# Reshaping a minibinder against an algal dehydratase

We start with a 65-residue minibinder whose three helices lie against a putative 3-hydroxybutyryl-CoA dehydratase from Chlorella desiccata. Nothing here comes from an experiment: every structure and every effect on binding is a computed prediction.

The target: MLRSLQLSKQLAIHIHALSSFENAMRRFDFPVQARSLTSLIPGNEFHCVRQFTAEDVETFLKITGDANLIHTNSAAAIAAGLQAPILPGIMLASLFPAIIGTNFPGAIYLSQTLKFRQPATVESWVRATVRLEKLSGSRASFATECVLLPTPTPNKDKVGTPQDESTTTVLLEGQALALLKDINL

The starting binder: DEVEEAARDLRDFLRELRREHPEALGPFVRLLDERYERKAERARRSGDDEAQYAYLSGRAVLAEA

A model of the two together, with the target as the first chain:
Amino acid sequence: MLRSLQLSKQLAIHIHALSSFENAMRRFDFPVQARSLTSLIPGNEFHCVRQFTAEDVETFLKITGDANLIHTNSAAAIAAGLQAPILPGIMLASLFPAIIGTNFPGAIYLSQTLKFRQPATVESWVRATVRLEKLSGSRASFATECVLLPTPTPNKDKVGTPQDESTTTVLLEGQALALLKDINL
Amino acid sequence: DEVEEAARDLRDFLRELRREHPEALGPFVRLLDERYERKAERARRSGDDEAQYAYLSGRAVLAEA
């Protein structure tokens, strides 16, 4: 009890820092803002952020019957020249139709091209993005891209390596074609 | 990226706070980390991966301090 009072007194003595402190707490209360996009014009983007866990991968492999051990077994992955088990590329690609189907209920997915650039390890955080390129009637084409997000872990040696500047690792890219339902342009 | 911008902004603020009011740094980091922990867990339970990623990223920045 006395220690809690002494900590409170220490914070109050610095009234200037306290005022700045409350403003800073409010400033960082919402590090991510929700957005709503209502117009469908070329250039508009839709995305999702996802982490696929080892459990998610196991479930996916059970559904597909894919027995490739590079997705689940560290020794097999290392023997294949990888550092750890990797996410199935098609599992990452499945995010594109999920984004489109979520934003355009009733959409019919017509085609998808895929180019696999880099593997991502199991447990990685990714961002998948679809960007509208063309809309002709109800027929829409999208650029699709999935990138690796930085792992949310502390960087202890940030002074020695200030190279966090923007090397985006593209995992896969391609194009999608979909038939959108009931769009009002 | 909005999360990367927010993380840089927080990191810069913590650096400035350490320089100008070092006695406030510990209390600020502890209170904000507790808030982020609760918000990350709420996001996890509701399946909001983007919010979860943002709050986990904020916790990582706080742990550097």
């Amino acid at each position: 009890m006395l220690r809690s009072l002494q900590l409170s007194k220490q914070l109050a003595i610095h009234i200037h820092a306290l005022s700045s402190f409350e403003n800073a707490m409010r400033r960082f209360d919402f590090p991510v803002q929700a957005r709503s996009l209502t117009s469908l014009i070329p250039g508009n983007e839709f995305h999702c952020v996802r982490q696929f866990t080892a459990e998610d991968v196991e479930t996916f492999l059970k559904i597909t019957g894919d027995a490739n051990l590079i997705h689940t077994n560290s020794a097999a992955a290392i023997a294949a020249g990888l550092q750890a088990p990797i996410l199935p590329g098609i599992m990452l690609a499945s995010l594109f139709p999920a984004i489109i189907g979520t934003n355009f209920p009733g959409a019919i997915y017509l085609s998808q091209t895929l180019k696999f650039r880099q593997p991502a390890t199991v447990e990685s955080w990714v961002r998948a993005t679809v960007r509208l390129e063309k809309l002709s009637g109800s027929r829409a084409s999208f650029a699709t891209e999935c990138v690796l997000l930085p792992t949310p872990t502390p960087n202890k040696d940030k002074v020695g390596t200030p190279q966090d500047e923007s090397t985006t690792t593209v995992l896969l890219e391609g194009q999608a074609l979909a038939l959108l339902k009931d769009i009002n342009l | 990226d909005e999360v990367e911008e927010a993380a840089r902004d927080l990191r810069d603020f913590l650096r400035e706070l350490r320089r100008e009011h070092p006695e406030a740094l510990g209390p600020f980091v502890r209170l904000l980390d507790e808030r982020y922990e609760r918000k990350a867990e709420r996001a996890r339970r509701s399946g909001d991966d983007e919010a979860q990623y943002a709050y986990l990223s904020g916790r990582a920045v706080l742990a550097e301090a």

The binder's first two helices rest on a helical part of the target, around Phe21, Met25 and Phe28. Its third helix crosses target strands at Val49, Arg50 and Trp125, then follows the target's proline-rich stretch from Pro150 to Asn155. This design is our first lead, and each mutant is made from, and compared with, the current lead.

## p.Ala6Asn

Binder Ala6, in the first helix, only grazes target Phe28 and Pro31. Asparagine here is predicted to be tolerated, and the lead stays as it is. Asn6 reaches target Phe30, but a polar amide probably gains little from an aromatic neighbor.

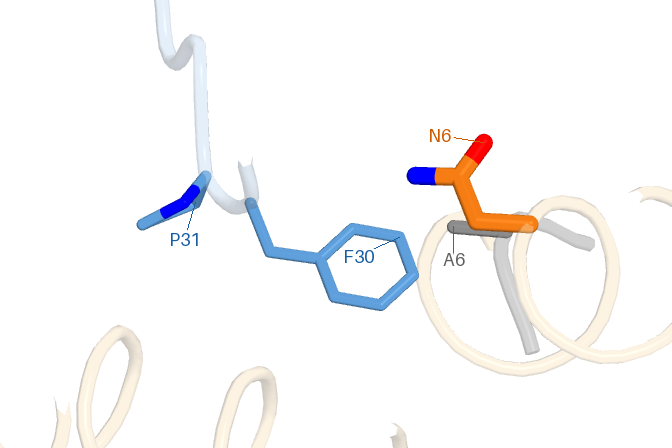
Close-up of p.Ala6Asn, with the old side chain gray, the new one orange, and target Phe30 and Pro31 blue. Here and below, any dashes link polar atoms that lie close in one sampled model; the description keeps to bonds found in a majority of the models.

## p.Glu2Ala

Near the start of that helix, binder Glu2 forms a salt bridge with target Arg35. Trimming it to alanine is computed to be neutral, so we keep glutamate. Ala2 has no lasting contact with the target, which suggests that the bridge contributes little.

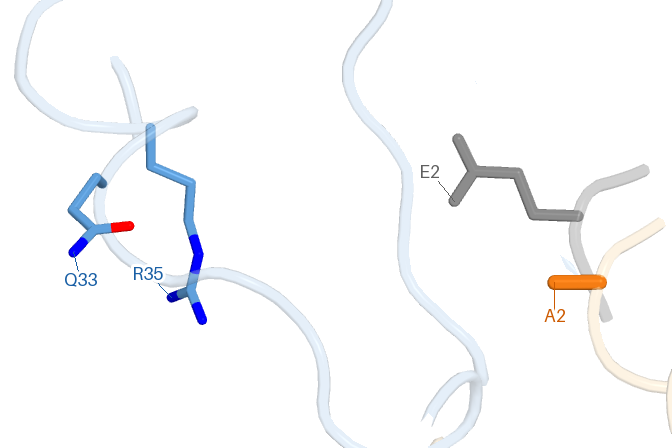
The p.Glu2Ala change beside target Gln33 and Arg35.

## p.Lys39Leu

In the second helix, binder Lys39 pairs with target Asp29. With leucine in its place, predicted binding is about the same, and the current lead stands. Leu39 just brushes the aspartate. Water competes well for charged groups, which may be why losing the pair costs so little.

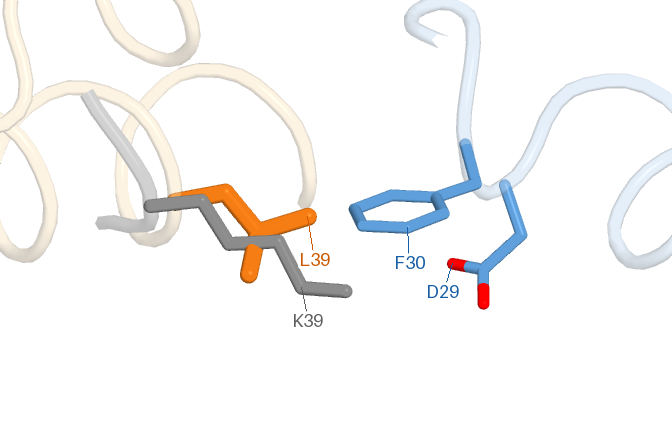
The p.Lys39Leu change near target Asp29 and Phe30.

## p.Asp1Asn

The binder's first residue, Asp1, lightly touches target Arg127 and Leu149. The calculation is indifferent to asparagine here, and we leave it behind. Asn1 keeps only a faint contact with the arginine. Elsewhere, binder Tyr55 gains a hydrogen bond to the backbone of target Asp29, without evident benefit.

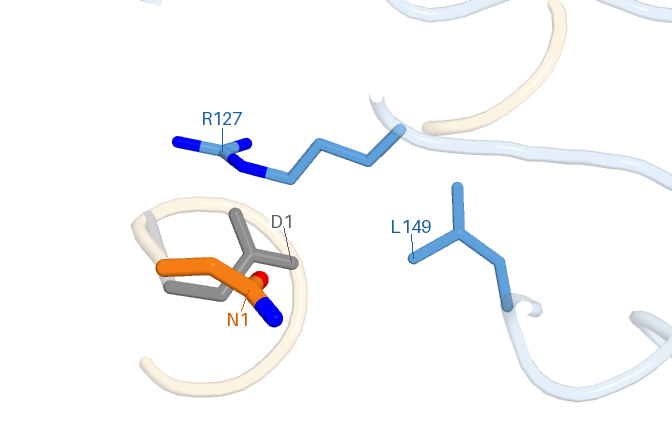
The p.Asp1Asn change with target Arg127 and Leu149.

## p.Asp48Asn

Now the same substitution at binder Asp48, which sits in the loop before the third helix without a steady partner on the target. This change is predicted to be advantageous, and the mutant becomes the current lead.

Asn48 hydrogen-bonds to the backbone of target Phe28, and the whole binder shifts. Binder Glu2 and Val3 now meet that phenylalanine, while binder Leu10 and Phe13 leave it. Target Phe21 gains binder Leu10 and loses the binder's own Phe28. An amide can donate a hydrogen bond where a carboxylate cannot, and that plausibly anchors the new pose.

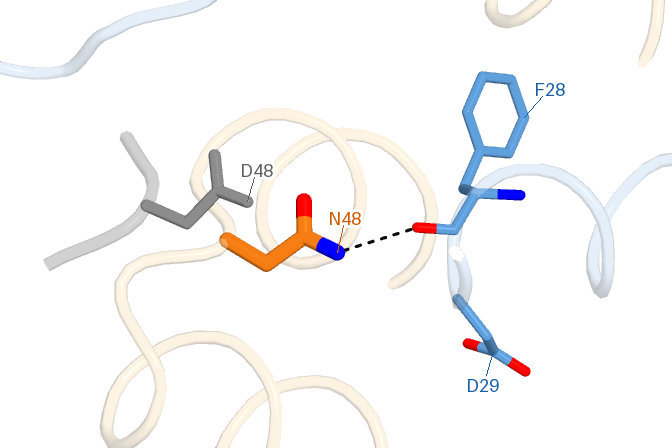
The p.Asp48Asn change beside target Phe28 and Asp29.

## p.Tyr53Pro

Binder Tyr53, in the third helix, nestles among target Val49, Trp125, Leu149 and Pro152 and hydrogen-bonds to the backbone of target Pro150. Proline here is predicted to be severely damaging, so tyrosine stays. The mutant cannot be placed reliably on the target. Two things probably go wrong together: a large contact surface disappears, and proline disrupts the helix.

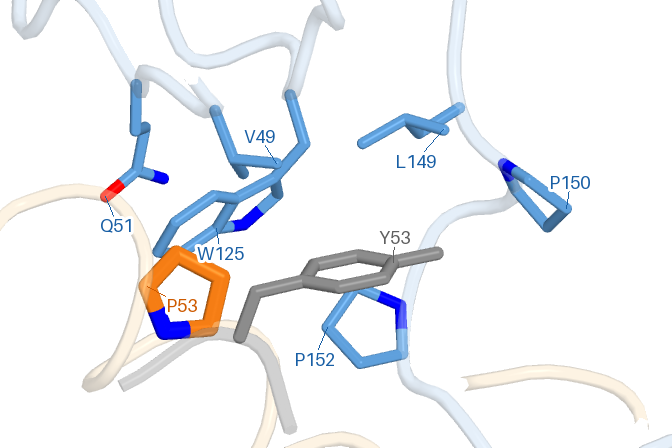
The p.Tyr53Pro mutant laid onto the earlier pose, with target Val49, Gln51, Trp125, Leu149, Pro150 and Pro152.

## p.Ala6Ile

Back to binder Ala6, which in the shifted pose skims target Phe21 and Met25. The isoleucine mutant is predicted to bind more tightly and takes over as the current lead.

Ile6 presses against target Ala24, Met25 and Phe28. Other contacts adjust, with binder Phe13 reaching target Phe21 and binder Glu2 leaving target Phe28. A larger nonpolar side chain likely fills space that alanine leaves open. Asparagine brought no such gain, though it was tried in the earlier pose.

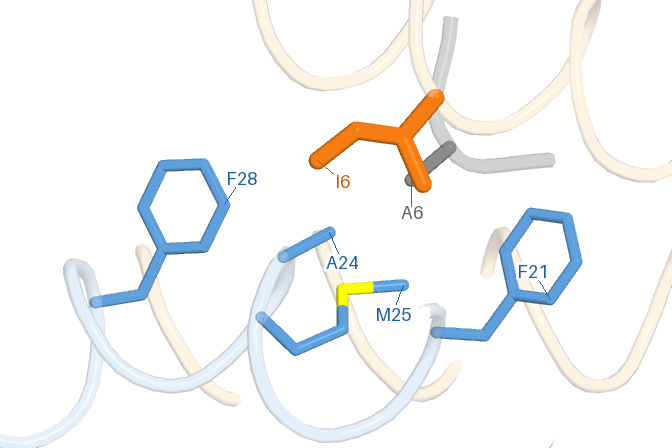
The p.Ala6Ile change among target Phe21, Ala24, Met25 and Phe28.

## p.Leu10Lys + p.Phe13Leu + p.Asp49Glu

Here three binder residues change together. Leu10, which touches target Phe21, becomes lysine. Phe13, against target Ala17 and Phe21, becomes leucine. Asp49, which pairs with target Arg50, touches target Trp125 and bonds to the backbone of target Gln51, becomes glutamate.

The combination is computed to be unfavorable, and we drop it. The new residues keep most of those partners, but Glu49 loses the tryptophan, and binder Leu31 parts from target Leu18. Charge on a nonpolar patch and a smaller side chain at position 13 are plausible costs, though we cannot separate the three effects.

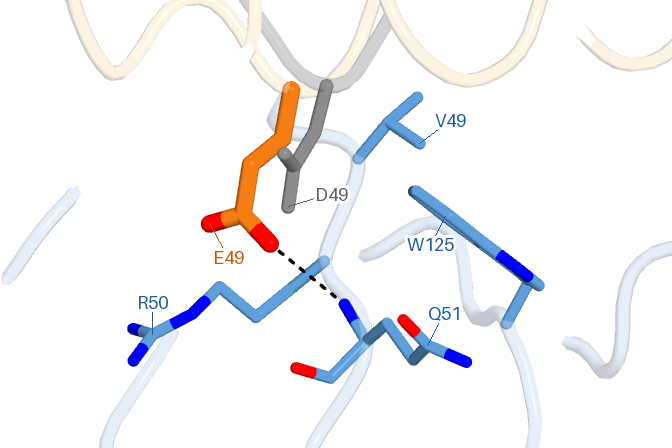
The p.Asp49Glu change with target Val49, Arg50, Gln51 and Trp125.

## p.Glu64Asp

At the end of the third helix, binder Glu64 lies against target Pro154 and Asn155, bonding to the latter's backbone. Aspartate is predicted to be tolerated, leaving the current lead in place. Asp64 holds those contacts and adds a hydrogen bond to the backbone of target Lys156. Apparently either acid serves here.

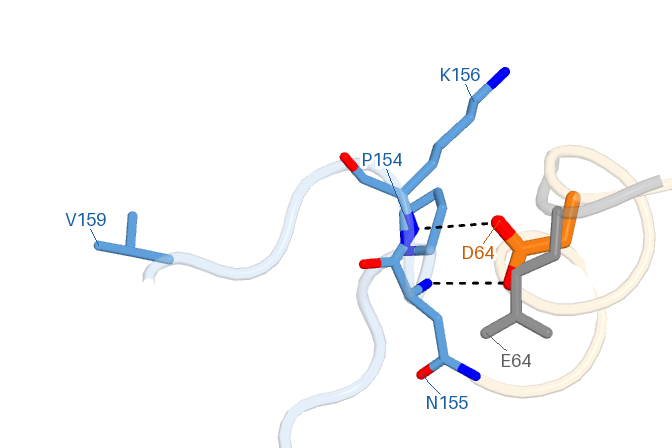
The p.Glu64Asp change near target Pro154, Asn155, Lys156 and Val159.

## p.Asp9Glu

Binder Asp9, in the first helix, makes only glancing contact with target Phe21. Lengthening it to glutamate has no appreciable computed effect, and we keep aspartate. Glu9 is just as marginal, probably because a longer acid has little to offer that ring.

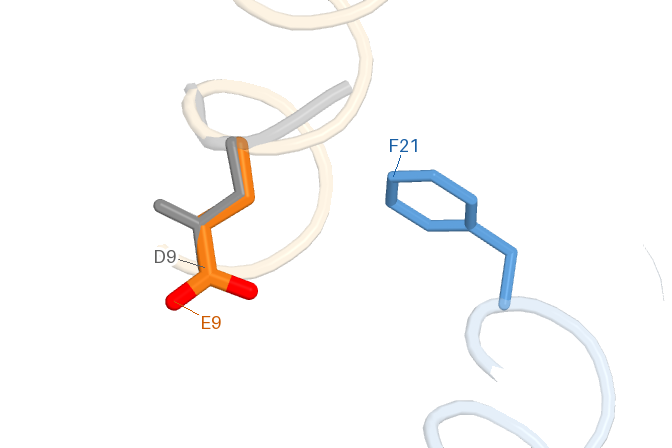
The p.Asp9Glu change beside target Phe21.

## p.Phe13Tyr

One turn along, binder Phe13 rests on target Ala17 and Phe21. Adding a hydroxyl to make tyrosine is predicted to improve binding, and we carry it forward. Tyr13 keeps both contacts and hydrogen-bonds to target His14. The likely advantage is a polar contact added without giving up the ring's fit.

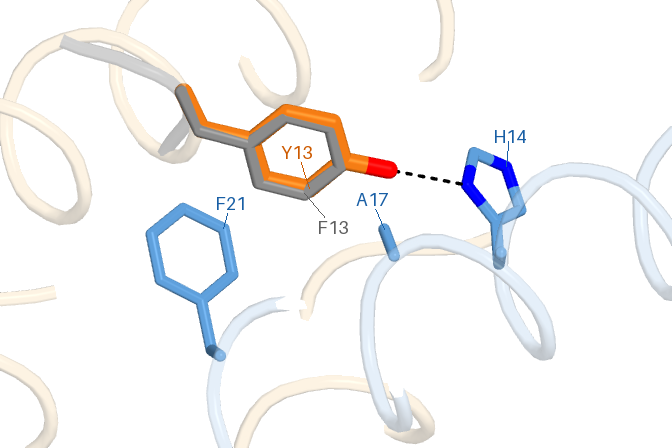
The p.Phe13Tyr change with target His14, Ala17 and Phe21.

## p.Glu64Asp, with Tyr13 in place

In this lead, binder Glu64 still contacts target Pro154 and Asn155, and again we shorten it to aspartate. The calculation neither favors nor disfavors the mutant, so the current lead holds. The bond to the backbone of target Lys156 reappears, while binder Ala60 loses target Pro152. Notice that an extra hydrogen bond in a model need not bring a gain.

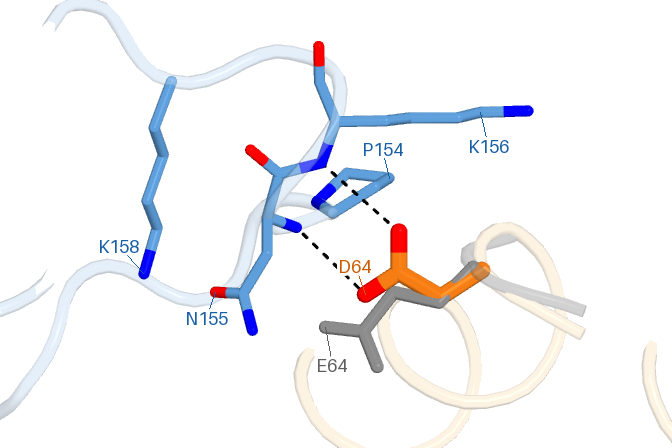
The p.Glu64Asp change beside target Pro154, Asn155, Lys156 and Lys158.

## p.Glu2Pro + p.Ala7Lys + p.Glu64Asp

Binder Glu2, now paired with target Arg27, becomes proline. Binder Ala7, with no regular target contact, becomes lysine. And binder Glu64, on target Pro154 and Asn155, becomes aspartate. This mutant is favored by the calculation, and all three changes enter the current lead.

Pro2 leans on target Arg27 and Phe28, Lys7 forms a salt bridge with target Glu165, and Asp64 keeps glutamate's partners. Since aspartate alone is neutral, the gain probably involves the other two changes, but neither is isolated. Proline is generally easy to accommodate at the start of a helix, where its missing backbone hydrogen is not needed.

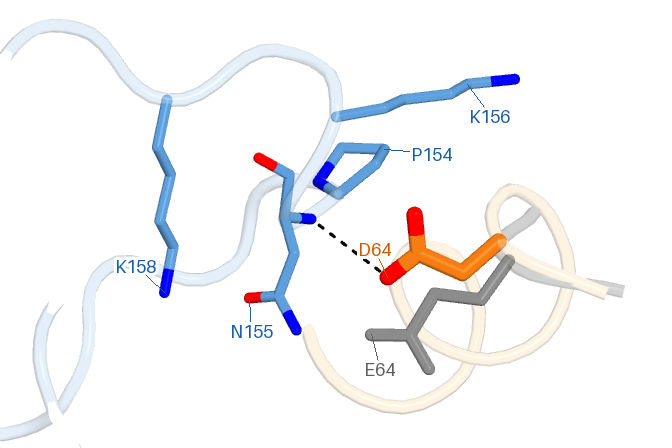
The p.Glu64Asp change in the triple mutant, with target Pro154, Asn155, Lys156 and Lys158.

## p.Arg35Asp + p.Leu56Met + p.Ser57Pro

Binder Arg35 lies along target Leu18 and pairs with target Glu22. Binder Leu56 sits against target Pro152, which binder Ser57 grazes. They become aspartate, methionine and proline, respectively.

The result is computed to be strongly unfavorable, and none is kept. No trustworthy pose emerges, so we can only reason from chemistry: Asp35 could repel the target glutamate, and Pro57 could break the third helix. Methionine's part is unknown.

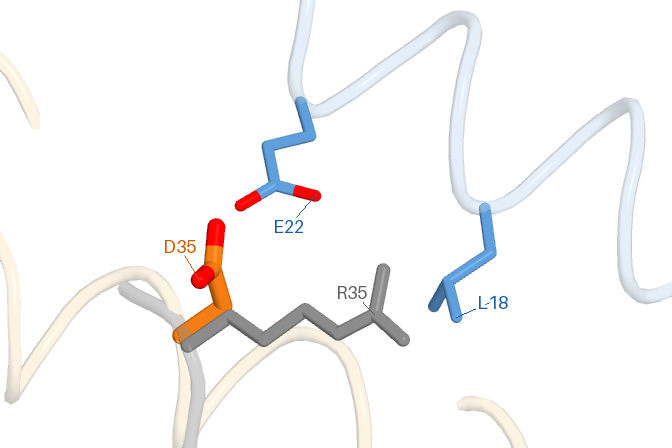
The p.Arg35Asp change, with the mutant laid onto the earlier pose beside target Leu18 and Glu22.

## p.Leu10Met

Binder Leu10, resting against target Phe21, now changes on its own, to methionine. The mutant is predicted to bind more weakly, and leucine stays. Met10 still touches that ring, and binder Phe28 now does too, so the contacts do not explain the loss. Perhaps branched leucine fits better than a long, flexible chain, which would also agree with the earlier mutant containing Lys10.

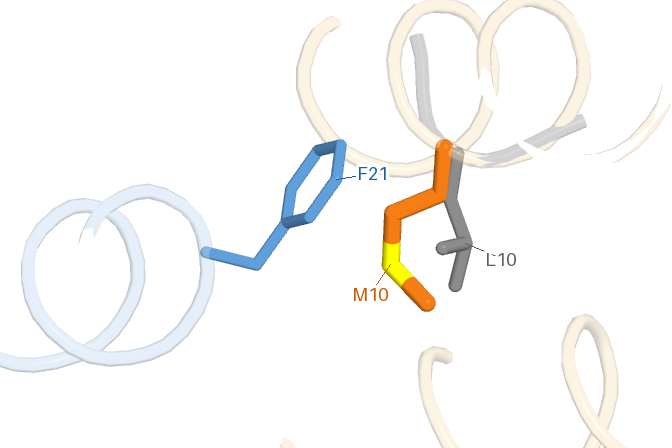
The p.Leu10Met change against target Phe21.

## p.Tyr55Phe

Binder Tyr55, in the third helix, touches target Met25 and Asp29 and hydrogen-bonds to the aspartate. Phenylalanine removes only its hydroxyl. That is predicted to impair binding greatly, so we retain tyrosine.

Phe55 keeps the methionine contact but loses target Asp29, and binder Lys39 switches its salt bridge from that aspartate to target Glu22. The hydroxyl seems to hold this polar cluster together.

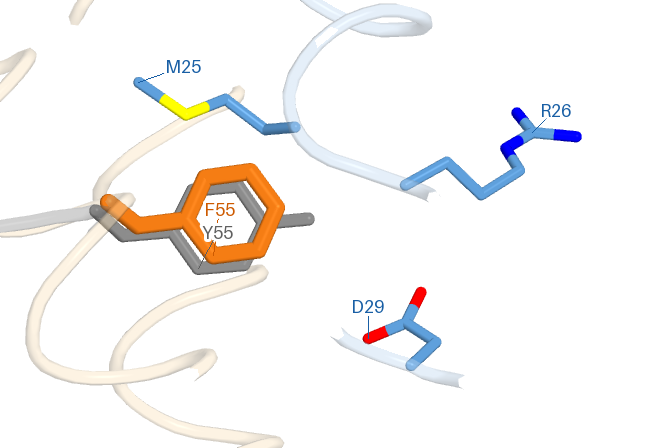
The p.Tyr55Phe change with target Met25, Arg26 and Asp29.

## p.Ala51Val

One turn earlier, binder Ala51 sits against target Phe28. Enlarging it to valine is heavily disfavored by the calculation, and the current lead stands. Val51 still touches the ring, but two hydrogen bonds vanish: binder Asn48 to the backbone of target Phe28, and binder Tyr55 to target Asp29. The extra bulk probably wedges the surfaces apart.

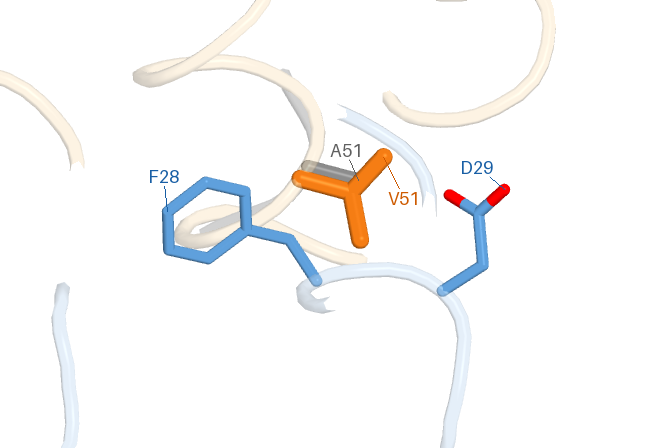
The p.Ala51Val change beside target Phe28 and Asp29.

## What this target wants from a binder

The best design overall carries p.Glu2Pro + p.Ala6Ile + p.Ala7Lys + p.Phe13Tyr + p.Asp48Asn + p.Glu64Asp. It is predicted to bind much more tightly than the starting design, with a confidently modelled interface.

Its sequence: DPVEEIKRDLRDYLRELRREHPEALGPFVRLLDERYERKAERARRSGNDEAQYAYLSGRAVLADA

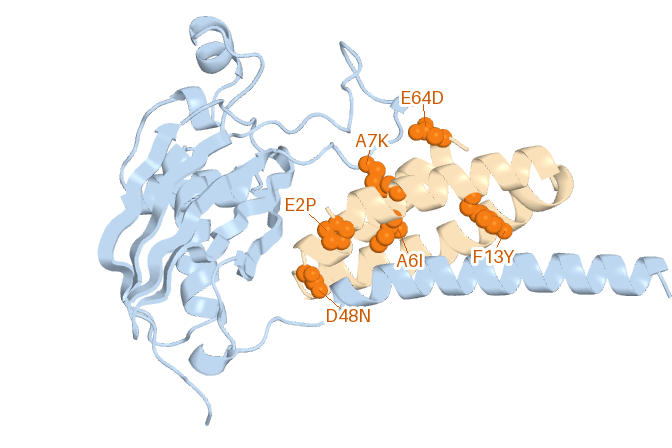
The whole final complex, with the target pale blue, the binder pale orange, and side chains that differ from the start as orange spheres.

The predictions favor nonpolar cover for the target's helical face at Ala17, Phe21, Ala24, Met25 and Phe28. On the binder, that means isoleucine at 6, leucine at 10 and tyrosine at 13, although the tyrosine's bond to target His14 is absent from the final model.

Around target Phe28 and Asp29, they favor a close fit with hydrogen-bond donors: an amide at binder position 48, a small alanine at 51 and a tyrosine hydroxyl at 55. Binder Tyr53 supplies a broad aromatic contact between the target's strands and proline-rich loop. Binder Arg35 and Asp49 complement target Glu22 and Arg50, though neither is tested alone.

The binder's ends appear more forgiving. Position 64 accepts either acid, and Pro2 and Lys7 are favored as part of a combination. What the predictions warn against is proline within the third helix, methionine at 10, extra bulk at 51 and loss of the hydroxyl at 55.